# Side-chain edits in a minibinder against a transposase helix-turn-helix protein

This site posed two chemical problems at once. An extended strand presented backbone groups in need of hydrogen-bond partners, while its aromatic side chains and the neighboring helices formed a greasy surface bordered by charges. The target was a transposase putative helix-turn-helix domain-containing protein from Microcystis, possibly a single domain of it, and the binder was a 63-residue minibinder.

Target sequence: MEKAYSFRFYPTPEQESLLRRTLGCVRLVYNKALHLRTQAWYERQERVGYAQTSSMLTEWKKQEELNFLNEVSCVPLQQGLRHLQTAFTNFFAGRK

Starting binder sequence: QRASYTIYVRVRGDLVKLTVIDRYGDSFTLTSKGDDSEESVKKILKKKFGLKVDDNIEMTSVR

The two are predicted to dock like this:
């Protein structure tokens, strides 16, 4: 049986700074991976998967313009890519 | 006045999924082994995210 409930969290200013940066990085990574996977499919009929986007995240962290991604935990970034994979799996399942 | 975030907890067996949501609806997700206790939630936040949340959490609802 699945249980669901909630807590309210009141961050210190330092904790909130980390949360804001993490949220921004998650949004950036998700949207960048979404664009790349969508473009690959519609322009080249190529199915880019989770493993490929996870590898791309590693490469993005090496780029000077994106190395700020190293300032936050990788866990929520990777979870975002897994969520994106589920979205594409559902999309392709509706095609067959 | 005070910034607040909601932590939604979903538990199935020993798998815990936390969704941390700001007041504008932006969120991120953490997954770990644990249970639905406040202590388990605090451990996951510390272990997976590096947040020490001793006295910063109030339960706002129970399903």
């Amino acid at each position: 049986m699945e249980k669901a409930y909630s807590f309210r969290f009141y961050p210190t200013p330092e904790q909130e700074s980390l949360l804001r940066r993490t949220l921004g990085c998650v949004r950036l990574v998700y949207n960048k991976a979404l664009h790349l996977r969508t473009q690959a499919w519609y322009e080249r009929q190529e199915r880019v998967g989770y493993a490929q986007t996870s590898s791309m995240l590693t490469e993005w962290k090496k780029q000077e313009e994106l190395n700020f991604l190293n300032e936050v935990s990788c866990v929520p970034l990777q979870q975002g890519l897994r969520h994106l994979q589920t979205a594409f799996t559902n999309f392709f399942a509706g095609r067959k | 006045q005070r910034a607040s975030y909601t932590i939604y907890v979903r538990v199935r067996g020993d798998l815990v999924k936390l969704t941390v949501i700001d007041r504008y609806g932006d969120s991120f997700t953490l997954t770990s082994k644990g249970d639905d206790s406040e202590e388990s939630v605090k451990k996951i936040l510390k272990k997976k995210f590096g947040l020490k949340v001793d006295d910063n959490i109030e339960m706002t609802s129970v399903r």

All structures were predicted and all effects came from comparing the computed interfaces; nothing was measured. Each candidate was made from the parent sequence, meaning the best design at that point, and its edits were carried forward only if it ranked higher.

## F28M and T60I

Binder F28, on strand 3, lay against target L19, T22, L23 and P76. Binder T60, on strand 4, hydrogen-bonded to target S6 and touched R8. Against the parent sequence, this candidate tied on predicted affinity.

M28 kept all but target L19, while I60 traded the side-chain hydrogen bond for contact with target S6 and F7. Methionine may have been long and greasy enough to stand in for the ring.

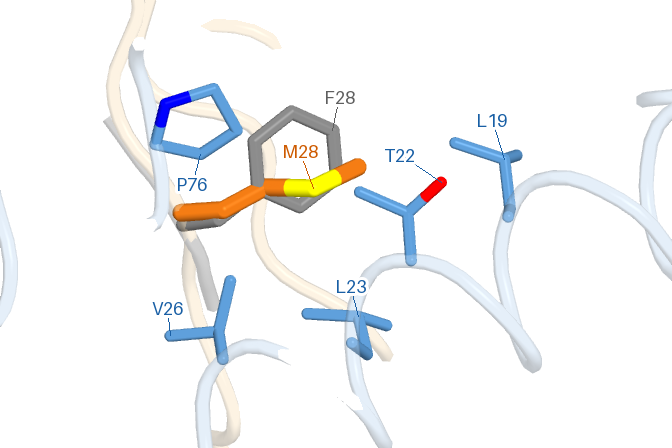
F28M beside target L19, T22, L23, V26 and P76, with the old side chain gray, the new one orange and target residues blue. Each close-up shows one of several predicted models, with close polar atoms joined by dashes; the text counts only contacts that most of the models share.

## I7Y and V11W

On strand 1, binder I7 paired with the backbone of target F7 and touched F9, while binder V11 paired with target K3. With both edits, the modelled complex seemed more loosely bound.

The pairing survived, and the new rings reached target F7 and K3, but binder F28 lost target L19 and T22. The added bulk may have shifted the fit, though neither edit could be singled out.

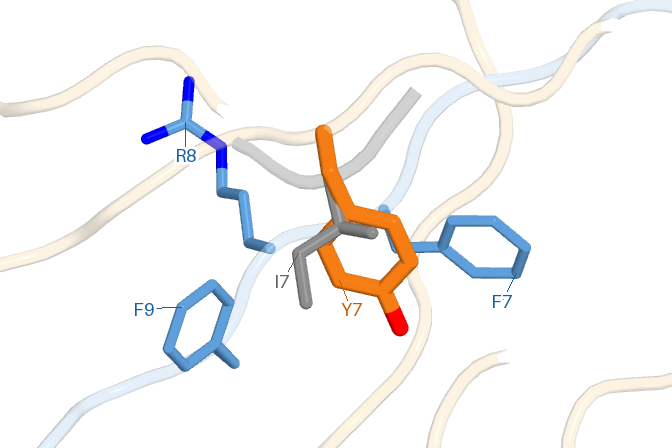
I7Y with target F7, R8 and F9.

## D22W

Binder D22, on strand 2, formed a salt bridge with target R20 and rested against L23. The D22W complex was predicted to bind far less tightly than that of the parent sequence.

The candidate could not be placed reliably, so its new contacts were unknown. Replacing a small acid with a large neutral ring probably cost the charge pairing and may also have crowded the target helix.

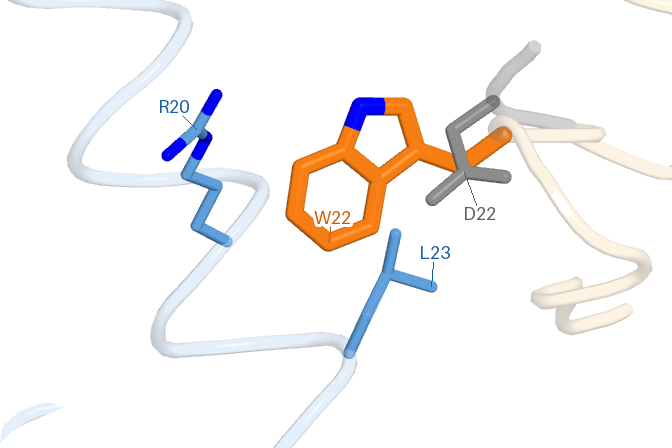
D22W with target R20 and L23.

## Y24F and L30F

Binder Y24, in a loop, only grazed target R20, and binder L30, on strand 3, touched target V75. The edits gave a binder predicted to be on par with the parent sequence.

F24 made no lasting contact and F30 still met target V75. The lost hydroxyl apparently had little to do, and the larger side chain at position 30 found no new partner.

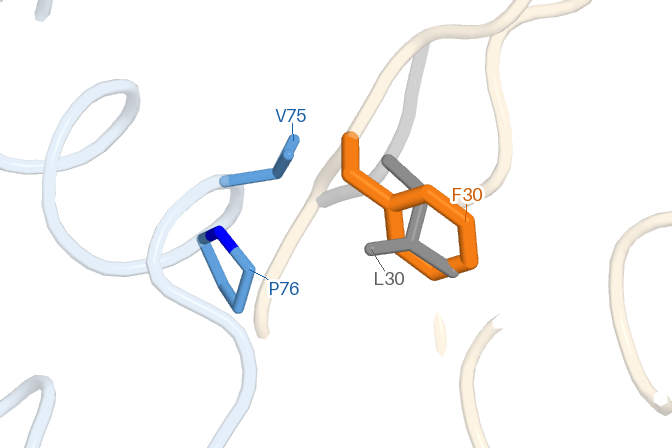
L30F with target V75 and P76.

## F49L

Binder F49, on helix 1, sat against target L18, L19 and T22. Carrying F49L, the design was expected to be a stronger binder, and it became the parent sequence.

L49 touched target P76 instead, and two contacts elsewhere disappeared, including the backbone bond from binder R63 to target A4. The contacts alone did not explain the gain; perhaps the smaller hydrophobe let the helix settle more easily.

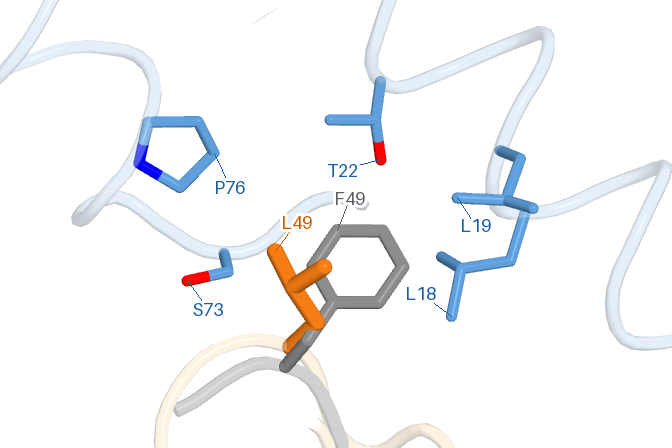
F49L among target L18, L19, T22, S73 and P76.

## Y8H

Binder Y8, on strand 1, made only glancing contact with target Y5 and S6. Introducing Y8H produced no shift in computed binding.

H8 formed a hydrogen bond to target S6, while binder N56 lost its backbone pairing with target Y10 amid other rearrangements. The changes may have cancelled, or the new bond may have offered little over one to water.

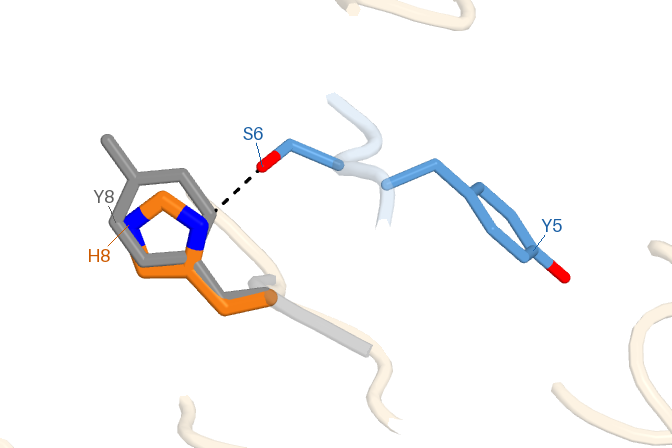
Y8H with target Y5 and S6.

## R63Q

Binder R63, the C-terminal residue, had no persistent partner on the target in this parent sequence. The R63Q candidate drew level on predicted affinity.

Q63 found no partner either, which suggested that the positive charge on this tail contributed little.

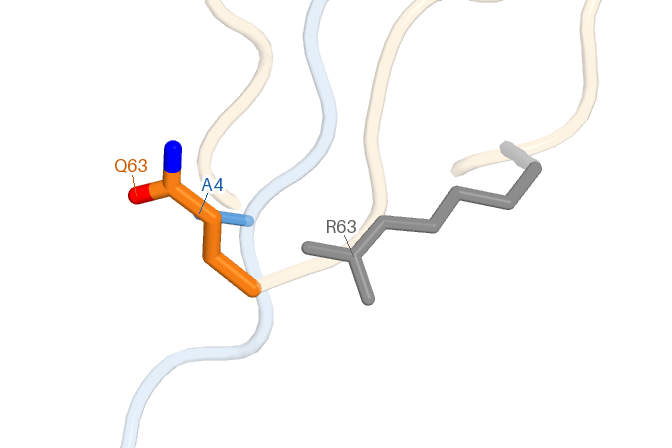
R63Q near target A4, with the old binder laid onto the new pose.

## T6Y and L51Y

Binder T6, on strand 1, skimmed target S6, F7 and R8. Binder L51, in the loop after helix 1, leaned on target Q15 and L19. With the two tyrosines, the modelled complex appeared more loosely held.

Y6 lay along target R8 and hydrogen-bonded to it. Y51 met target F9, L18 and L19 and bonded to the L19 backbone, but binder R12 lost its salt bridge to target E2. The new contacts may not have repaid the cost of fitting in larger rings.

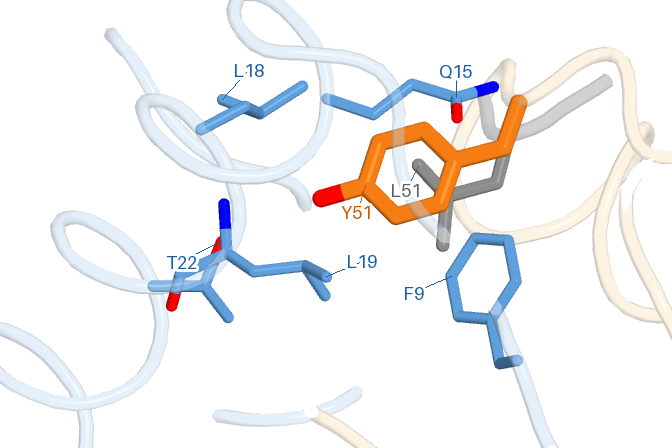
L51Y among target F9, Q15, L18, L19 and T22.

## V9M

Binder V9, on strand 1, paired with the backbone of target Y5 and touched both target Y5 and F7. The V9M complex was predicted to bind far more tightly, and the edit joined F49L in the parent sequence.

M9 kept the same partners, while binder R10 gained contact with target E2 and binder L51 with target L18. The longer, flexible side chain plausibly filled the space beside the two aromatic rings better than valine had.

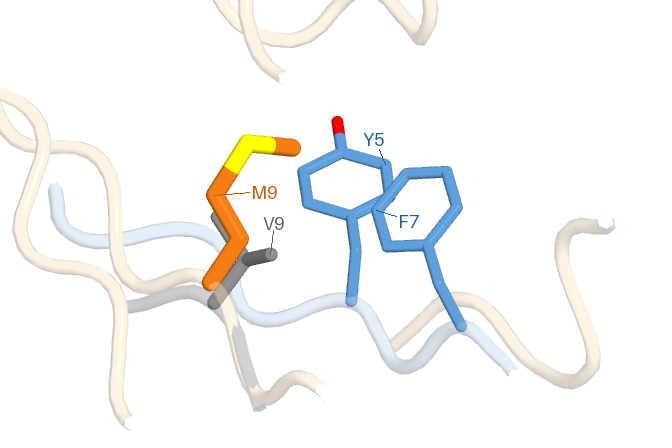
V9M with target Y5 and F7.

## K48V and T60I

Binder K48, on helix 1, touched target V75 and made a backbone hydrogen bond to S73. Binder T60 hydrogen-bonded to target S6 and touched R8. The candidate was computed to be about as good a binder as the parent sequence.

V48 preserved both contacts, so the lysine charge seemed dispensable. I60 kept its backbone pairing and lay against target S6 and F7, perhaps offsetting the missing hydroxyl.

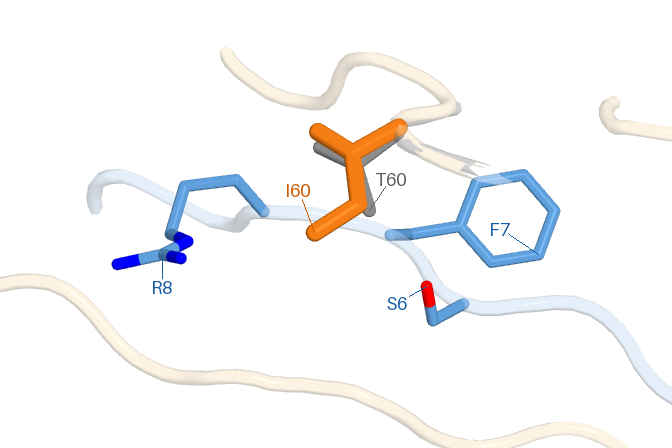
T60I with target S6, F7 and R8.

## M9R and T60I

Binder M9 lay against target Y5 and F7, and binder T60 engaged target S6 and R8. Carrying M9R and T60I, the candidate was expected to be a weaker binder than the parent sequence.

R9 still touched both rings but lost its backbone bond to target Y5, and binder V11 and D36 lost their bonds to target K3. Since T60I had appeared in two ties, suspicion fell on arginine, whose charge would suit this aromatic patch poorly, although it was not tested alone.

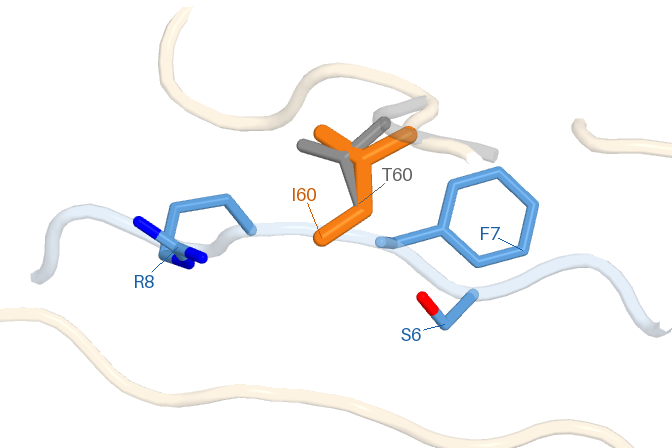
T60I in this candidate, with target S6, F7 and R8.

## I7T

Binder I7 rested its side chain on target F9 while pairing with the backbone of target F7. Introducing I7T brought a steep decline in predicted binding.

T7 kept the pairing but touched target F7 in place of F9, and binder S61 lost a hydrogen bond to target S6. Threonine is also beta-branched, so the likely trouble was its shorter reach and a hydroxyl in greasy surroundings.

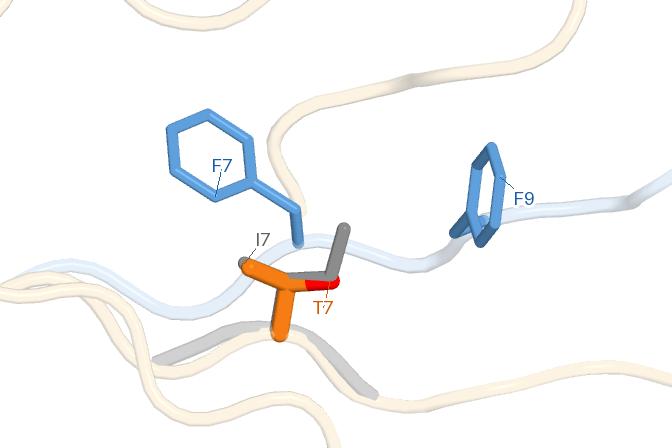
I7T with target F7 and F9.

## Y8H alongside M9

In the parent sequence that now carried M9, binder Y8 rested against target S6. The Y8H candidate tied with it on computed affinity.

H8 held the same contact, though binder S61 lost a hydrogen bond to target S6. As before, the choice between these rings seemed to matter little.

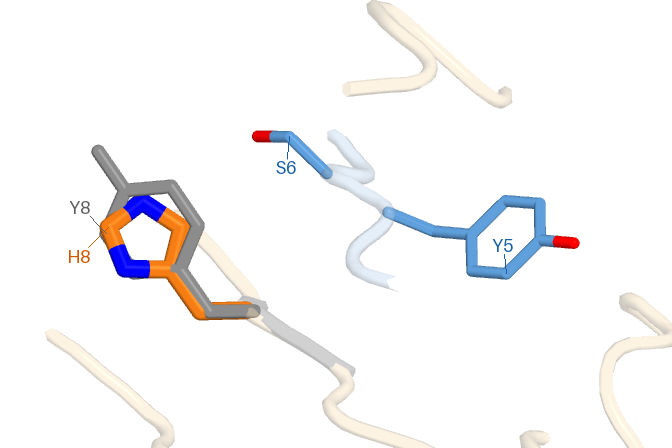
Y8H in the M9 binder, with target Y5 and S6.

## F28I and T31I

On strand 3, binder F28 spanned target L19, T22, L23, V26 and P76, and binder T31 hydrogen-bonded to target Q79. With both isoleucines, the modelled complex seemed more loosely bound.

I28 reached only target T22 and L23, I31 merely brushed target Q79, and binder L30 lost target V75 and P76. Reduced hydrophobic coverage, the missing hydrogen bond or both could have been responsible.

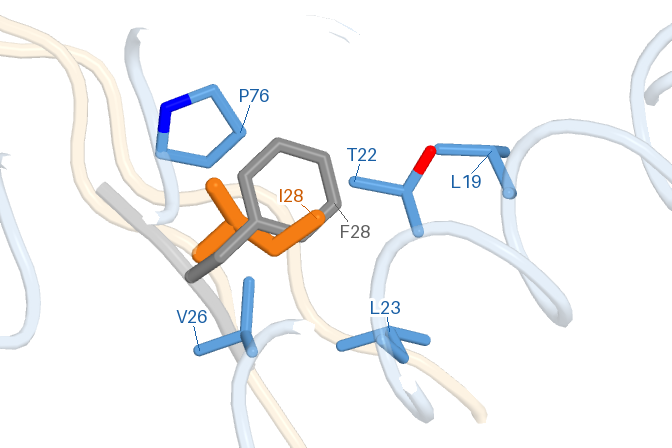
F28I among target L19, T22, L23, V26 and P76.

## S27N

Binder S27, on strand 3, was only just within reach of target L23 and V26. The S27N complex was predicted to bind as tightly as that of the parent sequence.

N27 stayed equally peripheral, which probably explained the tolerance. A new contact between binder T29 and target H83 brought no evident benefit.

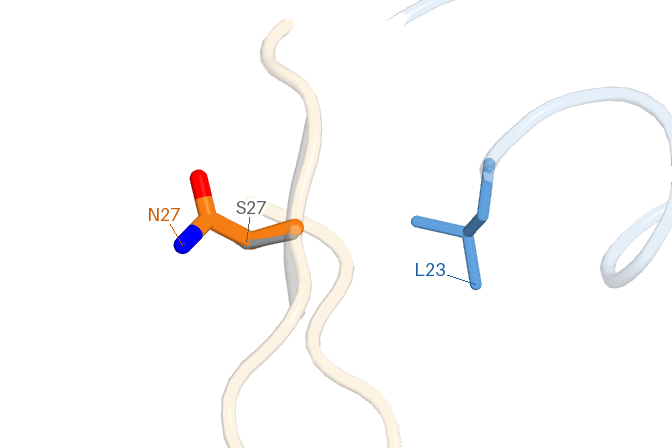
S27N near target L23.

## E38Q and L49F

On helix 1, binder E38 touched target F7 and binder L49 touched target P76. The edits gave a poorer predicted binder than the parent sequence.

Q38 kept its contact. F49 returned to target L18, L19 and T22, while binder L51 lost target L18 and L19. Together with the earlier F49L result, this suggested that the ring competed with its neighbor for space, though E38Q may have contributed.

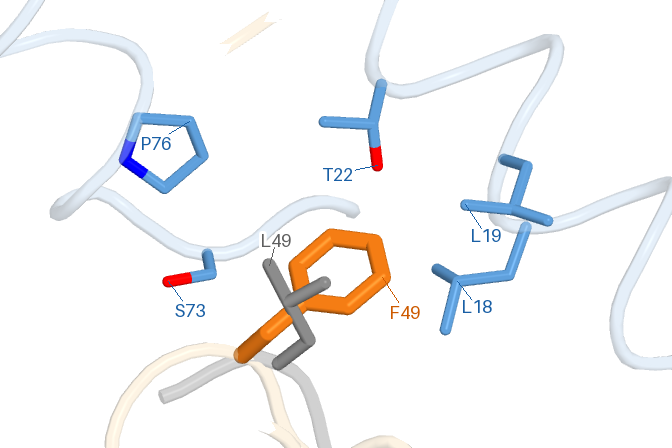
L49F among target L18, L19, T22, S73 and P76.

## F28H

Binder F28 covered the largely nonpolar patch of target L19, T22, L23, V26 and P76. Carrying F28H, the candidate was expected to be a far weaker binder than the parent sequence.

H28 retained only target L23, and the salt bridge from binder D26 to target R27 vanished. Histidine was probably too small and polar. With methionine tolerated earlier, hydrophobic reach seemed to matter more than having a ring.

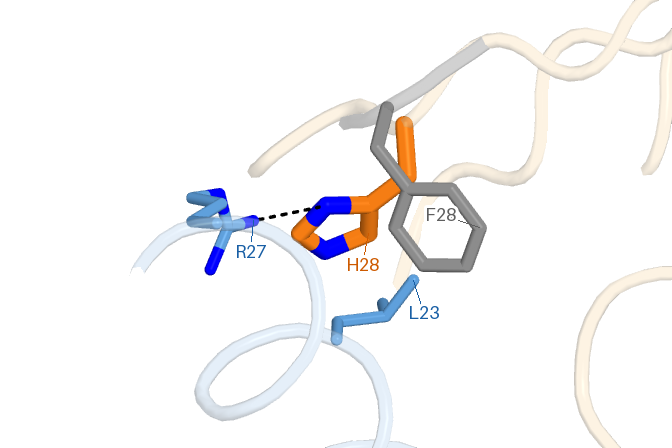
F28H near target L23 and R27, with the old binder laid onto the new pose.

## I7W

Binder I7 still touched target F9 and paired with target F7. Introducing I7W led to a decline in computed binding.

W7 reached target F7, F9 and L19, but each lost another partner: binder E38, Y5 and F28, respectively. The indole appeared to win its contacts by displacing neighbors, consistent with the earlier candidate that placed tyrosine here.

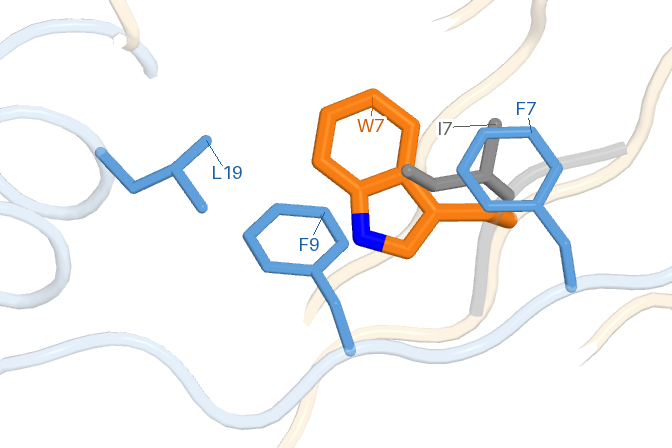
I7W with target F7, F9 and L19.

## A3I and R63Q

Binder A3, in the N-terminal loop, lightly brushed target F9, Y10, P11 and E16. Binder R63 by now touched target A4 and paired with its backbone. This candidate won on predicted affinity, and both edits were kept.

I3 remained peripheral and Q63 kept the same contacts, but binder Y5 gained contact and a hydrogen bond with target E16. R63Q alone had tied, hinting at an indirect effect of A3I, but that was in a different parent sequence, so the credit remained uncertain.

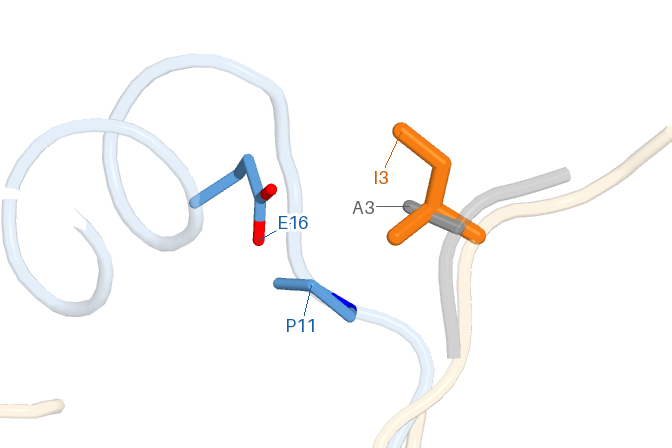
A3I near target P11 and E16.

## The design with A3I, V9M, F49L and R63Q

The best design overall carried these four edits. It ranked far above the start, and its interface was predicted with confidence.

Final binder sequence: QRISYTIYMRVRGDLVKLTVIDRYGDSFTLTSKGDDSEESVKKILKKKLGLKVDDNIEMTSVQ

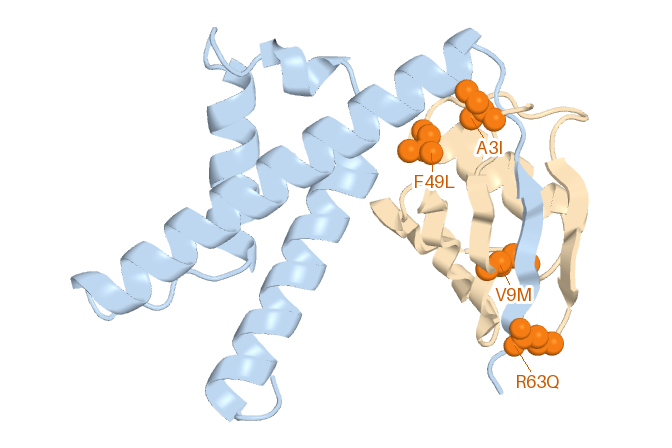
The whole final complex, with the target pale blue, the binder pale orange and the side chains that differ from the start as orange spheres.

The predictions favored a binder that held the target's strand from both edges, through backbone bonds from strand 1 (positions 5, 7, 9 and 11) and from strand 4 and its flanks (56, 58, 60, 61 and 63). Around target Y5, F7 and F9, they favored carefully sized hydrophobes: methionine at binder position 9 and isoleucine at 7. Against the target helices, they favored a far-reaching nonpolar side chain at binder position 28, phenylalanine or possibly methionine, with leucine over phenylalanine at 49 and aspartate at 22 facing target R20.

Binder positions 8, 24, 27, 30, 48, 60 and 63 tolerated the replacements tried, and isoleucine at 3 was favored together with glutamine at 63. The predictions argued against polar or charged side chains at 7, 28 and probably 9, and against large rings at 7, 22 and 49 or at 6 and 51 together. For this target, they favored side chains that fitted beside their neighbors and preserved the strand pairing over those that simply touched more residues.